# Fitting two helices to a mixed surface on a DUF4939 protein

A surface that mixes exposed leucines and phenylalanines with charges of both signs poses a double problem: a binder must cover the nonpolar groups without stranding the polar ones away from water. Here the surface belongs to a DUF4939 domain-containing protein from Austropuccinia psidii MF-1, and the binder is a 69-residue minibinder that meets it with two helices. Nothing is measured in the laboratory; structures and outcomes alike are computed.

Target sequence: MKAPEFFDGTQPFKVRSFIQSCQLIFHNDTVNFSQDRKKVLYATSFLIGRAEKWMEPYLFNLTNQDPRYLLNYWTLFESQLFTLFGDPNEVR

Starting binder: MSEEEKKEIIKEQKEKFEDLLIFIYYTGKRYERIGASKEEREKFKKKAKKMIDNNRKQFKELKKKVDSL

Predicted complex (target, then binder):
């Protein structure tokens, strides 16, 4: 199974392929990815540059109880990745 | 808050911290495999230590608060 390419947030056209690569990994290892936090952390491990900087506050504050805490929710992580780094002219 | 509820909060936070340690381990191994410079690897190690230390402090504060309920 091919790992995702590193994503640095400078190439909006790569957001979809990055997410699709992650989702393929999750689909083929449902035991390790039974919880969304494990999915988000996996994807985060391939973030560099400004994309990495975006996720740092969440990694420093694991006790955060906000219901919108991205580290716990794949759909929120995915949505924010598109919002922050995606092509504004592309529909998800 | 029941004693069972307090234990569940603490258990969840321990799981989050364990997941962070696994994330740090694999991210570090990835830096080695791509041939990151010594400087880049040391920068990651320093950030990882800060991340661990900050979360330990927050966890101690949370446990203190939970124990007081």
């Amino acid at each position: 199974m091919k790992a995702p390419e590193f994503f640095d947030g400078t190439q909006p056209f790569k957001v979809r392929s990055f997410i699709q690569s992650c989702q393929l990994i999750f689909h083929n290892d449902t035991v390790n990815f039974s919880q969304d936090r494990k999915k988000v952390l996996y994807a985060t491990s391939f973030l560099i540059g400004r994309a990495e900087k975006w996720m740092e506050p969440y990694l420093f504050n694991l006790t955060n109880q906000d219901p919108r805490y991205l580290l716990n929710y794949w759909t929120l992580f995915e949505s924010q990745l598109f919002t922050l780094f995606g092509d504004p002219n592309e529909v998800r | 808050m029941s004693e069972e509820e307090k234990k569940e909060i603490i258990k969840e936070q321990k799981e989050k911290f364990e997941d962070l340690l696994i994330f740090i381990y694999y991210t570090g191994k990835r830096y080695e495999r791509i041939g990151a410079s010594k400087e880049e690897r040391e920068k990651f190690k320093k950030k990882a230590k800060k991340m661990i230390d900050n979360n330990r402090k927050q966890f101690k504060e949370l446990k203190k608060k939970v124990d007081s309920l």

Each step makes substitutions in the binder and is compared with the parent sequence, the best design up to that point.

## 1. R30K/M51S

Due to R30K/M51S, the predicted interaction is severely undermined. In the parent sequence, Arg30 of helix 1 lies against target Phe6, Ser45 and Phe46 and hydrogen-bonds to Ser45, while Met51 of helix 2 covers target Leu59 and Phe60. The variant has no reliable placement. Losing the guanidinium group or methionine's nonpolar reach could each be responsible.

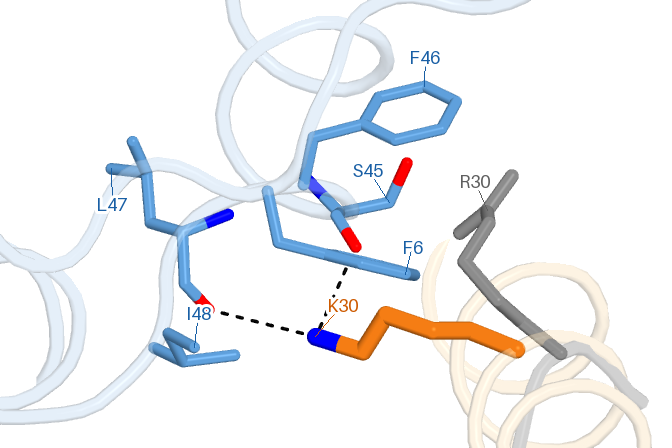
R30K near target Phe6, Ser45 and Phe46, with the old side chain gray, the new one orange and target residues blue. Here and below, any dashes link polar atoms that lie close in one sampled model; the text follows the consensus of the predictions, so the two can differ.

## 2. L62Y

L62Y is evaluated for its effect on binding, and the prediction is neutral. Tyrosine touches target Thr63 from helix 2, as leucine does, so a larger side chain apparently fits. Binder Gln58 loses its hydrogen bonds to target Phe60 and Thr63 without evident cost. The parent sequence stays.

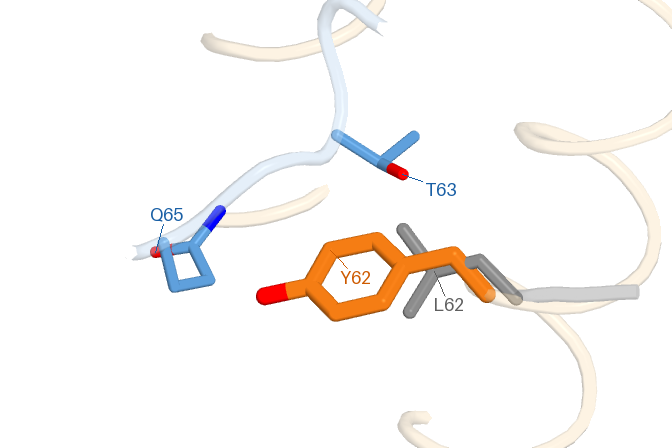
L62Y beside target Thr63 and Gln65.

## 3. Q58W

Q58W, within the binding region of helix 2, is predicted to disfavor binding. Tryptophan rests on target Asn61 and Thr63 but lacks glutamine's hydrogen bonds. Those bonds proved dispensable in step 2, so the bulky ring may instead be shifting the binder: Glu12, Leu20 and Arg30, all on its other helix, lose interactions too.

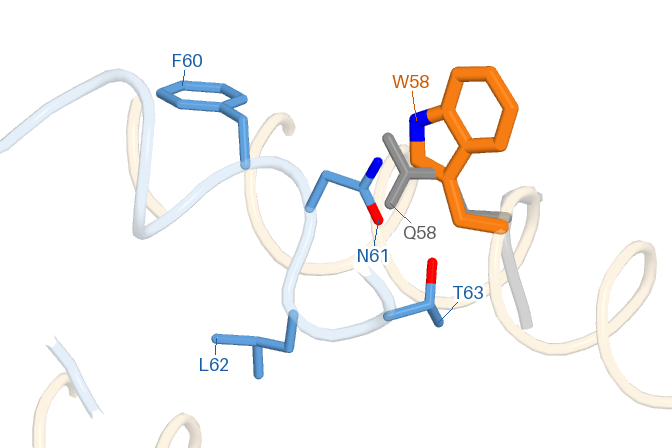
Q58W beside target Phe60, Asn61, Leu62 and Thr63.

## 4. D19P/F23L

With D19P/F23L, predicted affinity falls far below that of the parent sequence. In helix 1, Asp19 forms salt bridges with target Arg37 and Lys38, and Phe23 nestles among target Leu41, Thr44, Ser45 and Leu59. Proline removes the charge and may distort the helix, while leucine offers less surface than the ring. No dependable complex emerges, and the two effects cannot be separated.

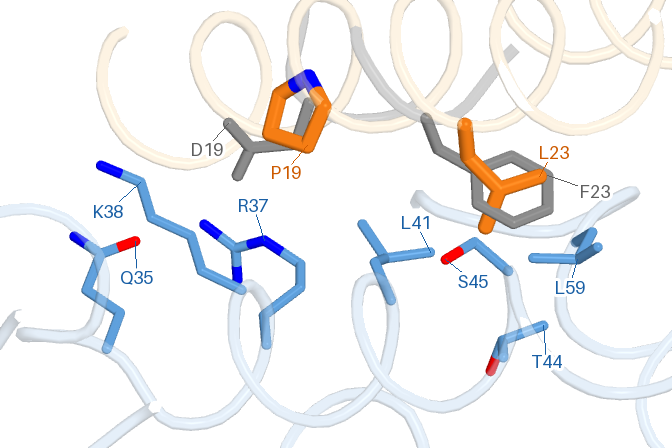
D19P/F23L with target Arg37, Lys38, Leu41, Thr44, Ser45 and Leu59.

## 5. R30L/I34R

Our model suggests that R30L/I34R enhances recognition of the target. Leu30 keeps arginine's packing against target Phe6, Ser45 and Phe46 but gives up the hydrogen bonds. One turn along, Arg34 replaces isoleucine against Phe6. Plausibly the aromatic patch prefers a nonpolar partner at 30, although neither substitution is tested alone. The binder's Glu12 salt bridge and Gln58 hydrogen bonds also disappear. This variant becomes the parent sequence.

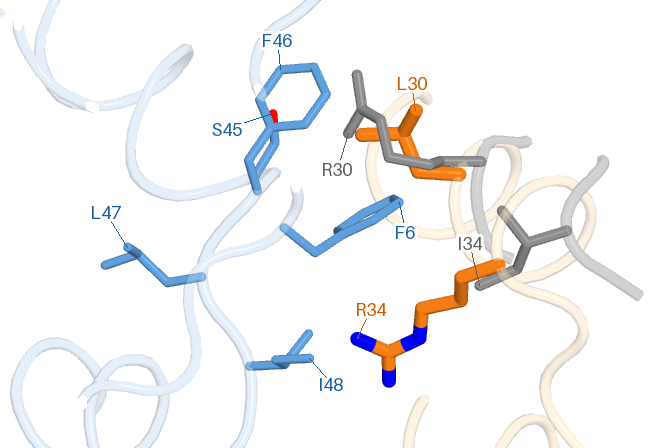
R30L/I34R against target Phe6, Ser45, Phe46 and Ile48.

## 6. D19Y

The binder is changed by D19Y, and what follows for predicted binding is severe impairment. Aspartate pairs with target Arg37 and Lys38, whereas the tyrosine variant cannot be placed with confidence. A large neutral ring probably makes a poor partner for this positively charged spot, through lost charge, crowding or both.

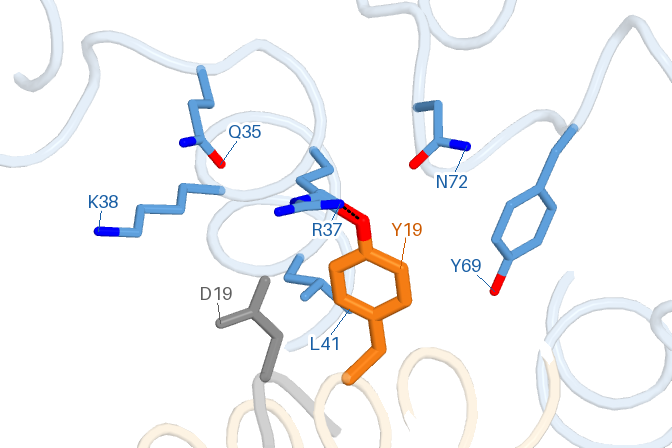
D19Y near target Gln35, Arg37, Lys38 and Leu41.

## 7. R34K/K50R

Under R34K/K50R, the modelled interaction is essentially undisturbed. Binder position 34 still leans on target Phe6, and position 50 on target Phe60. Both exchanges conserve a positive charge on a long chain, which may be why they are tolerated. Binder Gln58 gains hydrogen bonds without clear benefit, and the parent sequence is kept.

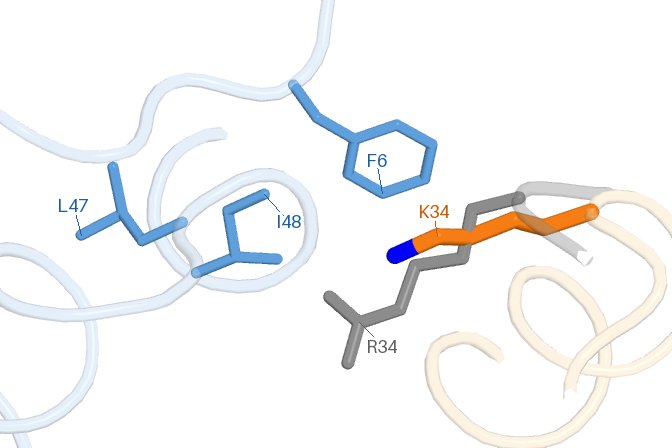
R34K beside target Phe6, Leu47 and Ile48.

## 8. F23A

F23A is assessed for its effect on binding, and the computed verdict is strongly unfavorable. A methyl group cannot span target Leu41, Thr44, Ser45 and Leu59 as the phenyl ring does, and no convincing binding mode remains. With only one residue changed, the result points to Phe23 as an anchor.

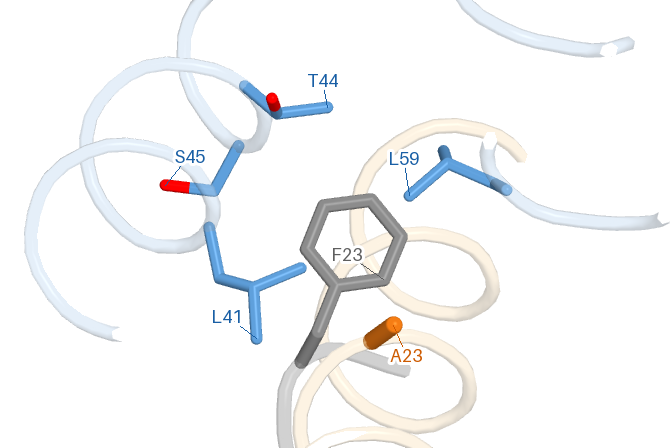
F23A facing target Leu41, Thr44, Ser45 and Leu59.

## 9. Q13M

Q13M, in helix 1, has a neutral influence on predicted binding. Methionine lies against target Thr63 just as glutamine does, which suggests that a flexible chain of this length suffices without the amide. The binder's Gln58 hydrogen bonds return, again to no clear advantage. The substitution is not carried forward.

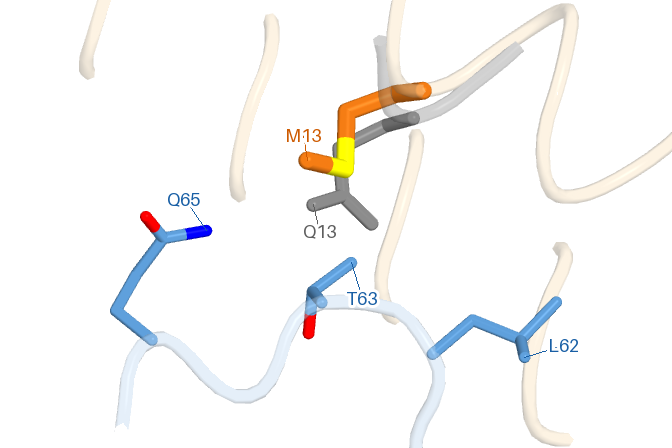
Q13M near target Leu62, Thr63 and Gln65.

## 10. L62A

For L62A, predicted affinity is greatly diminished versus the parent sequence. Binder Leu62 reaches target Thr63, but alanine makes no consistent contact. Since tyrosine is tolerated, the position seems to need some bulk, either to meet the target loop or to support the binder's own structure.

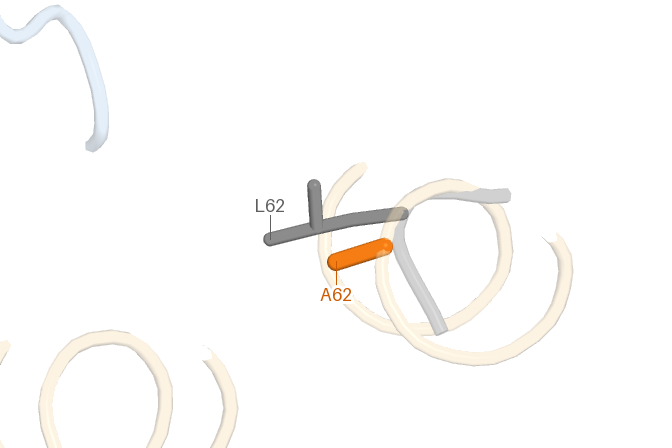
L62A, with the previous binder laid onto the new pose and no target residue near enough to draw.

## 11. Q13F/R34Y

The model suggests that Q13F/R34Y badly hinders recognition. Gln13 touches target Thr63 and Arg34 touches target Phe6; with rings at both positions, the binder's placement becomes uncertain. Each position has accepted other aliphatic chains, so a rigid ring may fit poorly at one or both.

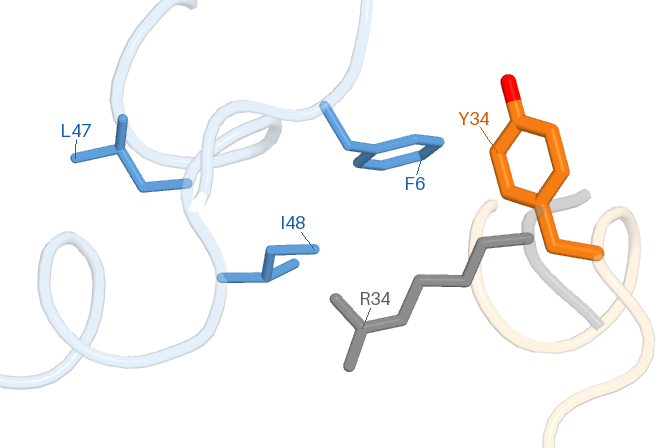
R34Y near target Phe6, Leu47 and Ile48, with the variant laid onto the earlier design's pose.

## 12. E15P

The binder is changed by E15P, and the expected consequence for binding is enhancement. Glu15 only grazes target Gln35 and Arg37, and proline only grazes Arg37, so local contacts do not explain the gain. Proline may reshape helix 1 and reseat the binder: its Phe17 now meets target Thr63, and its Asn54 and Asn55 settle against target Phe60. Meanwhile binder Lys16 loses a hydrogen bond and binder Leu62 leaves Thr63. This variant becomes the parent sequence.

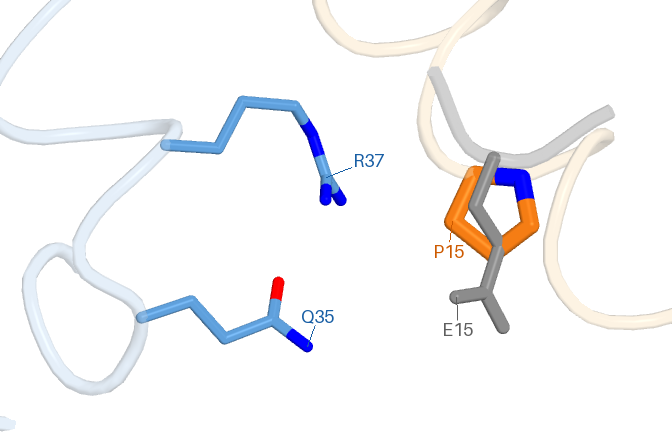
E15P near target Gln35 and Arg37.

## 13. F23Q

Due to F23Q, the predicted interaction is drastically weakened, and no trustworthy complex forms. Glutamine has more reach than alanine, but offers a polar amide where the ring covers target Leu41, Thr44, Ser45 and Leu59. The site appears to need a broad nonpolar face.

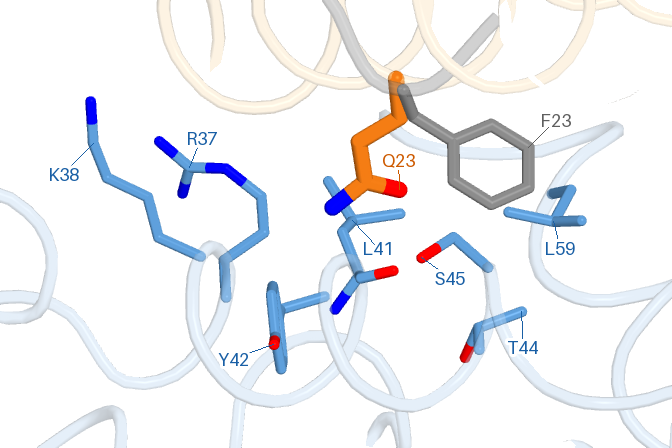
F23Q near target Leu41, Thr44, Ser45 and Leu59, with the variant laid onto the earlier design's pose.

## 14. L20V/K50I

L20V/K50I is evaluated for its effect on binding, and the prediction is strongly unfavorable. Binder Leu20 contacts target Leu62, and binder Lys50 lies along target Phe60; the variant finds no secure position. Both replacements are shorter and β-branched, which could cost reach or helix stability, but the responsibility cannot be divided.

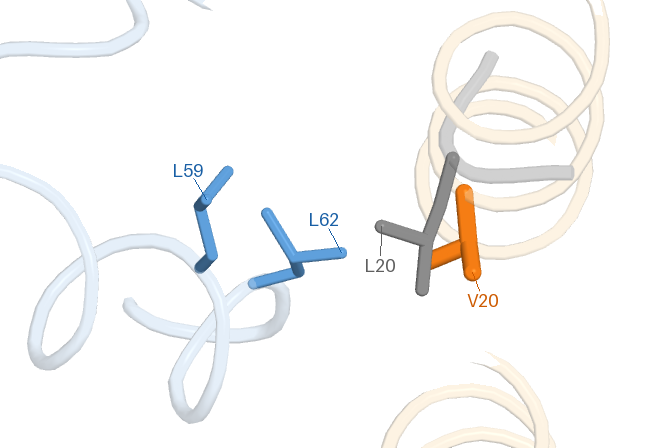
L20V beside target Leu59 and Leu62.

## 15. I9T/L62F

I9T/L62F is predicted to disfavor binding heavily. In the parent sequence, Ile9 brushes target Gln65 and binder Leu62 now rests against it; the variant's placement is unresolved. Tyrosine's earlier acceptance at 62 argues against simply blaming the ring. Threonine may weaken the binder's own packing, or the fit may have changed since step 2.

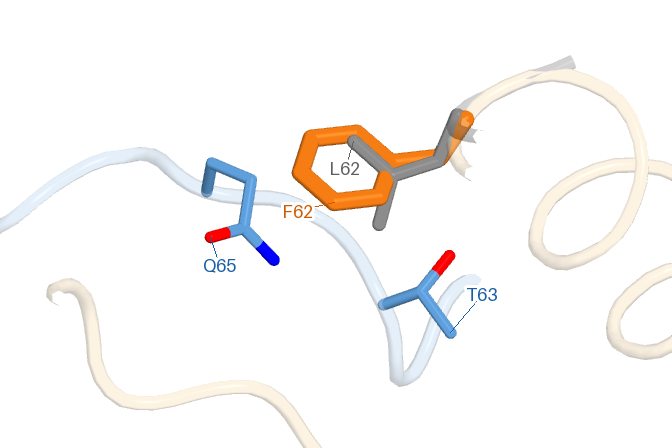
L62F near target Thr63 and Gln65, with the variant laid onto the earlier design's pose.

## 16. L30F

With L30F, computed affinity drops far below that of the parent sequence. Phenylalanine touches the same target residues as leucine, Phe6, Ser45 and Phe46, yet binder Arg34 loses target Ile48 and binder Asn55 loses its packing on target Phe60. The rigid ring may prop the helices slightly out of position, though the contacts explain so large a loss only in part.

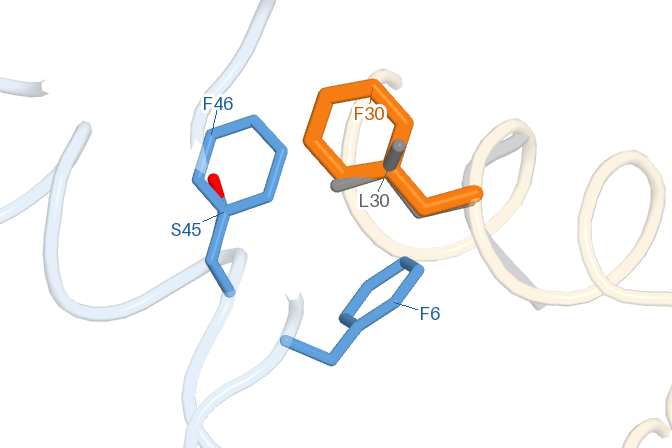
L30F against target Phe6, Ser45 and Phe46.

## What this target asks of a binder

The best design is that of step 12. It carries E15P/R30L/I34R and is predicted, with a confidently modelled interface, to bind far better than the starting binder.

Final sequence: MSEEEKKEIIKEQKPKFEDLLIFIYYTGKLYERRGASKEEREKFKKKAKKMIDNNRKQFKELKKKVDSL

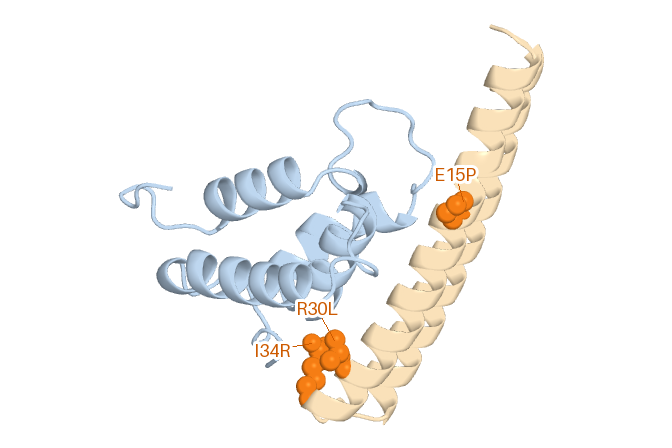
The final complex, with the target pale blue, the binder pale orange and side chains that differ from the start as orange spheres.

On helix 1, the predictions favor phenylalanine at 23 over target Leu41, Thr44, Ser45 and Leu59, and aspartate at 19 beside target Arg37 and Lys38. They favor leucine at 30, together with a long basic side chain at 34, against the patch around target Phe6. Proline at 15 helps, apparently indirectly.

On helix 2, position 62 appears to need a side chain larger than alanine. Binder Lys50 and Met51 cover target Phe60, Lys47 pairs with target Glu52 and Glu56, and Asn54 and Asn55 hydrogen-bond to the target backbone. None of these five is tested singly, so their importance is inferred mainly from the structure.

The predictions argue against a small or polar residue at 23, tyrosine at 19, phenylalanine at 30 and tryptophan at 58. They give little reward for extra hydrogen bonds from Gln58, and favor side chains whose size and charge match the patch they face.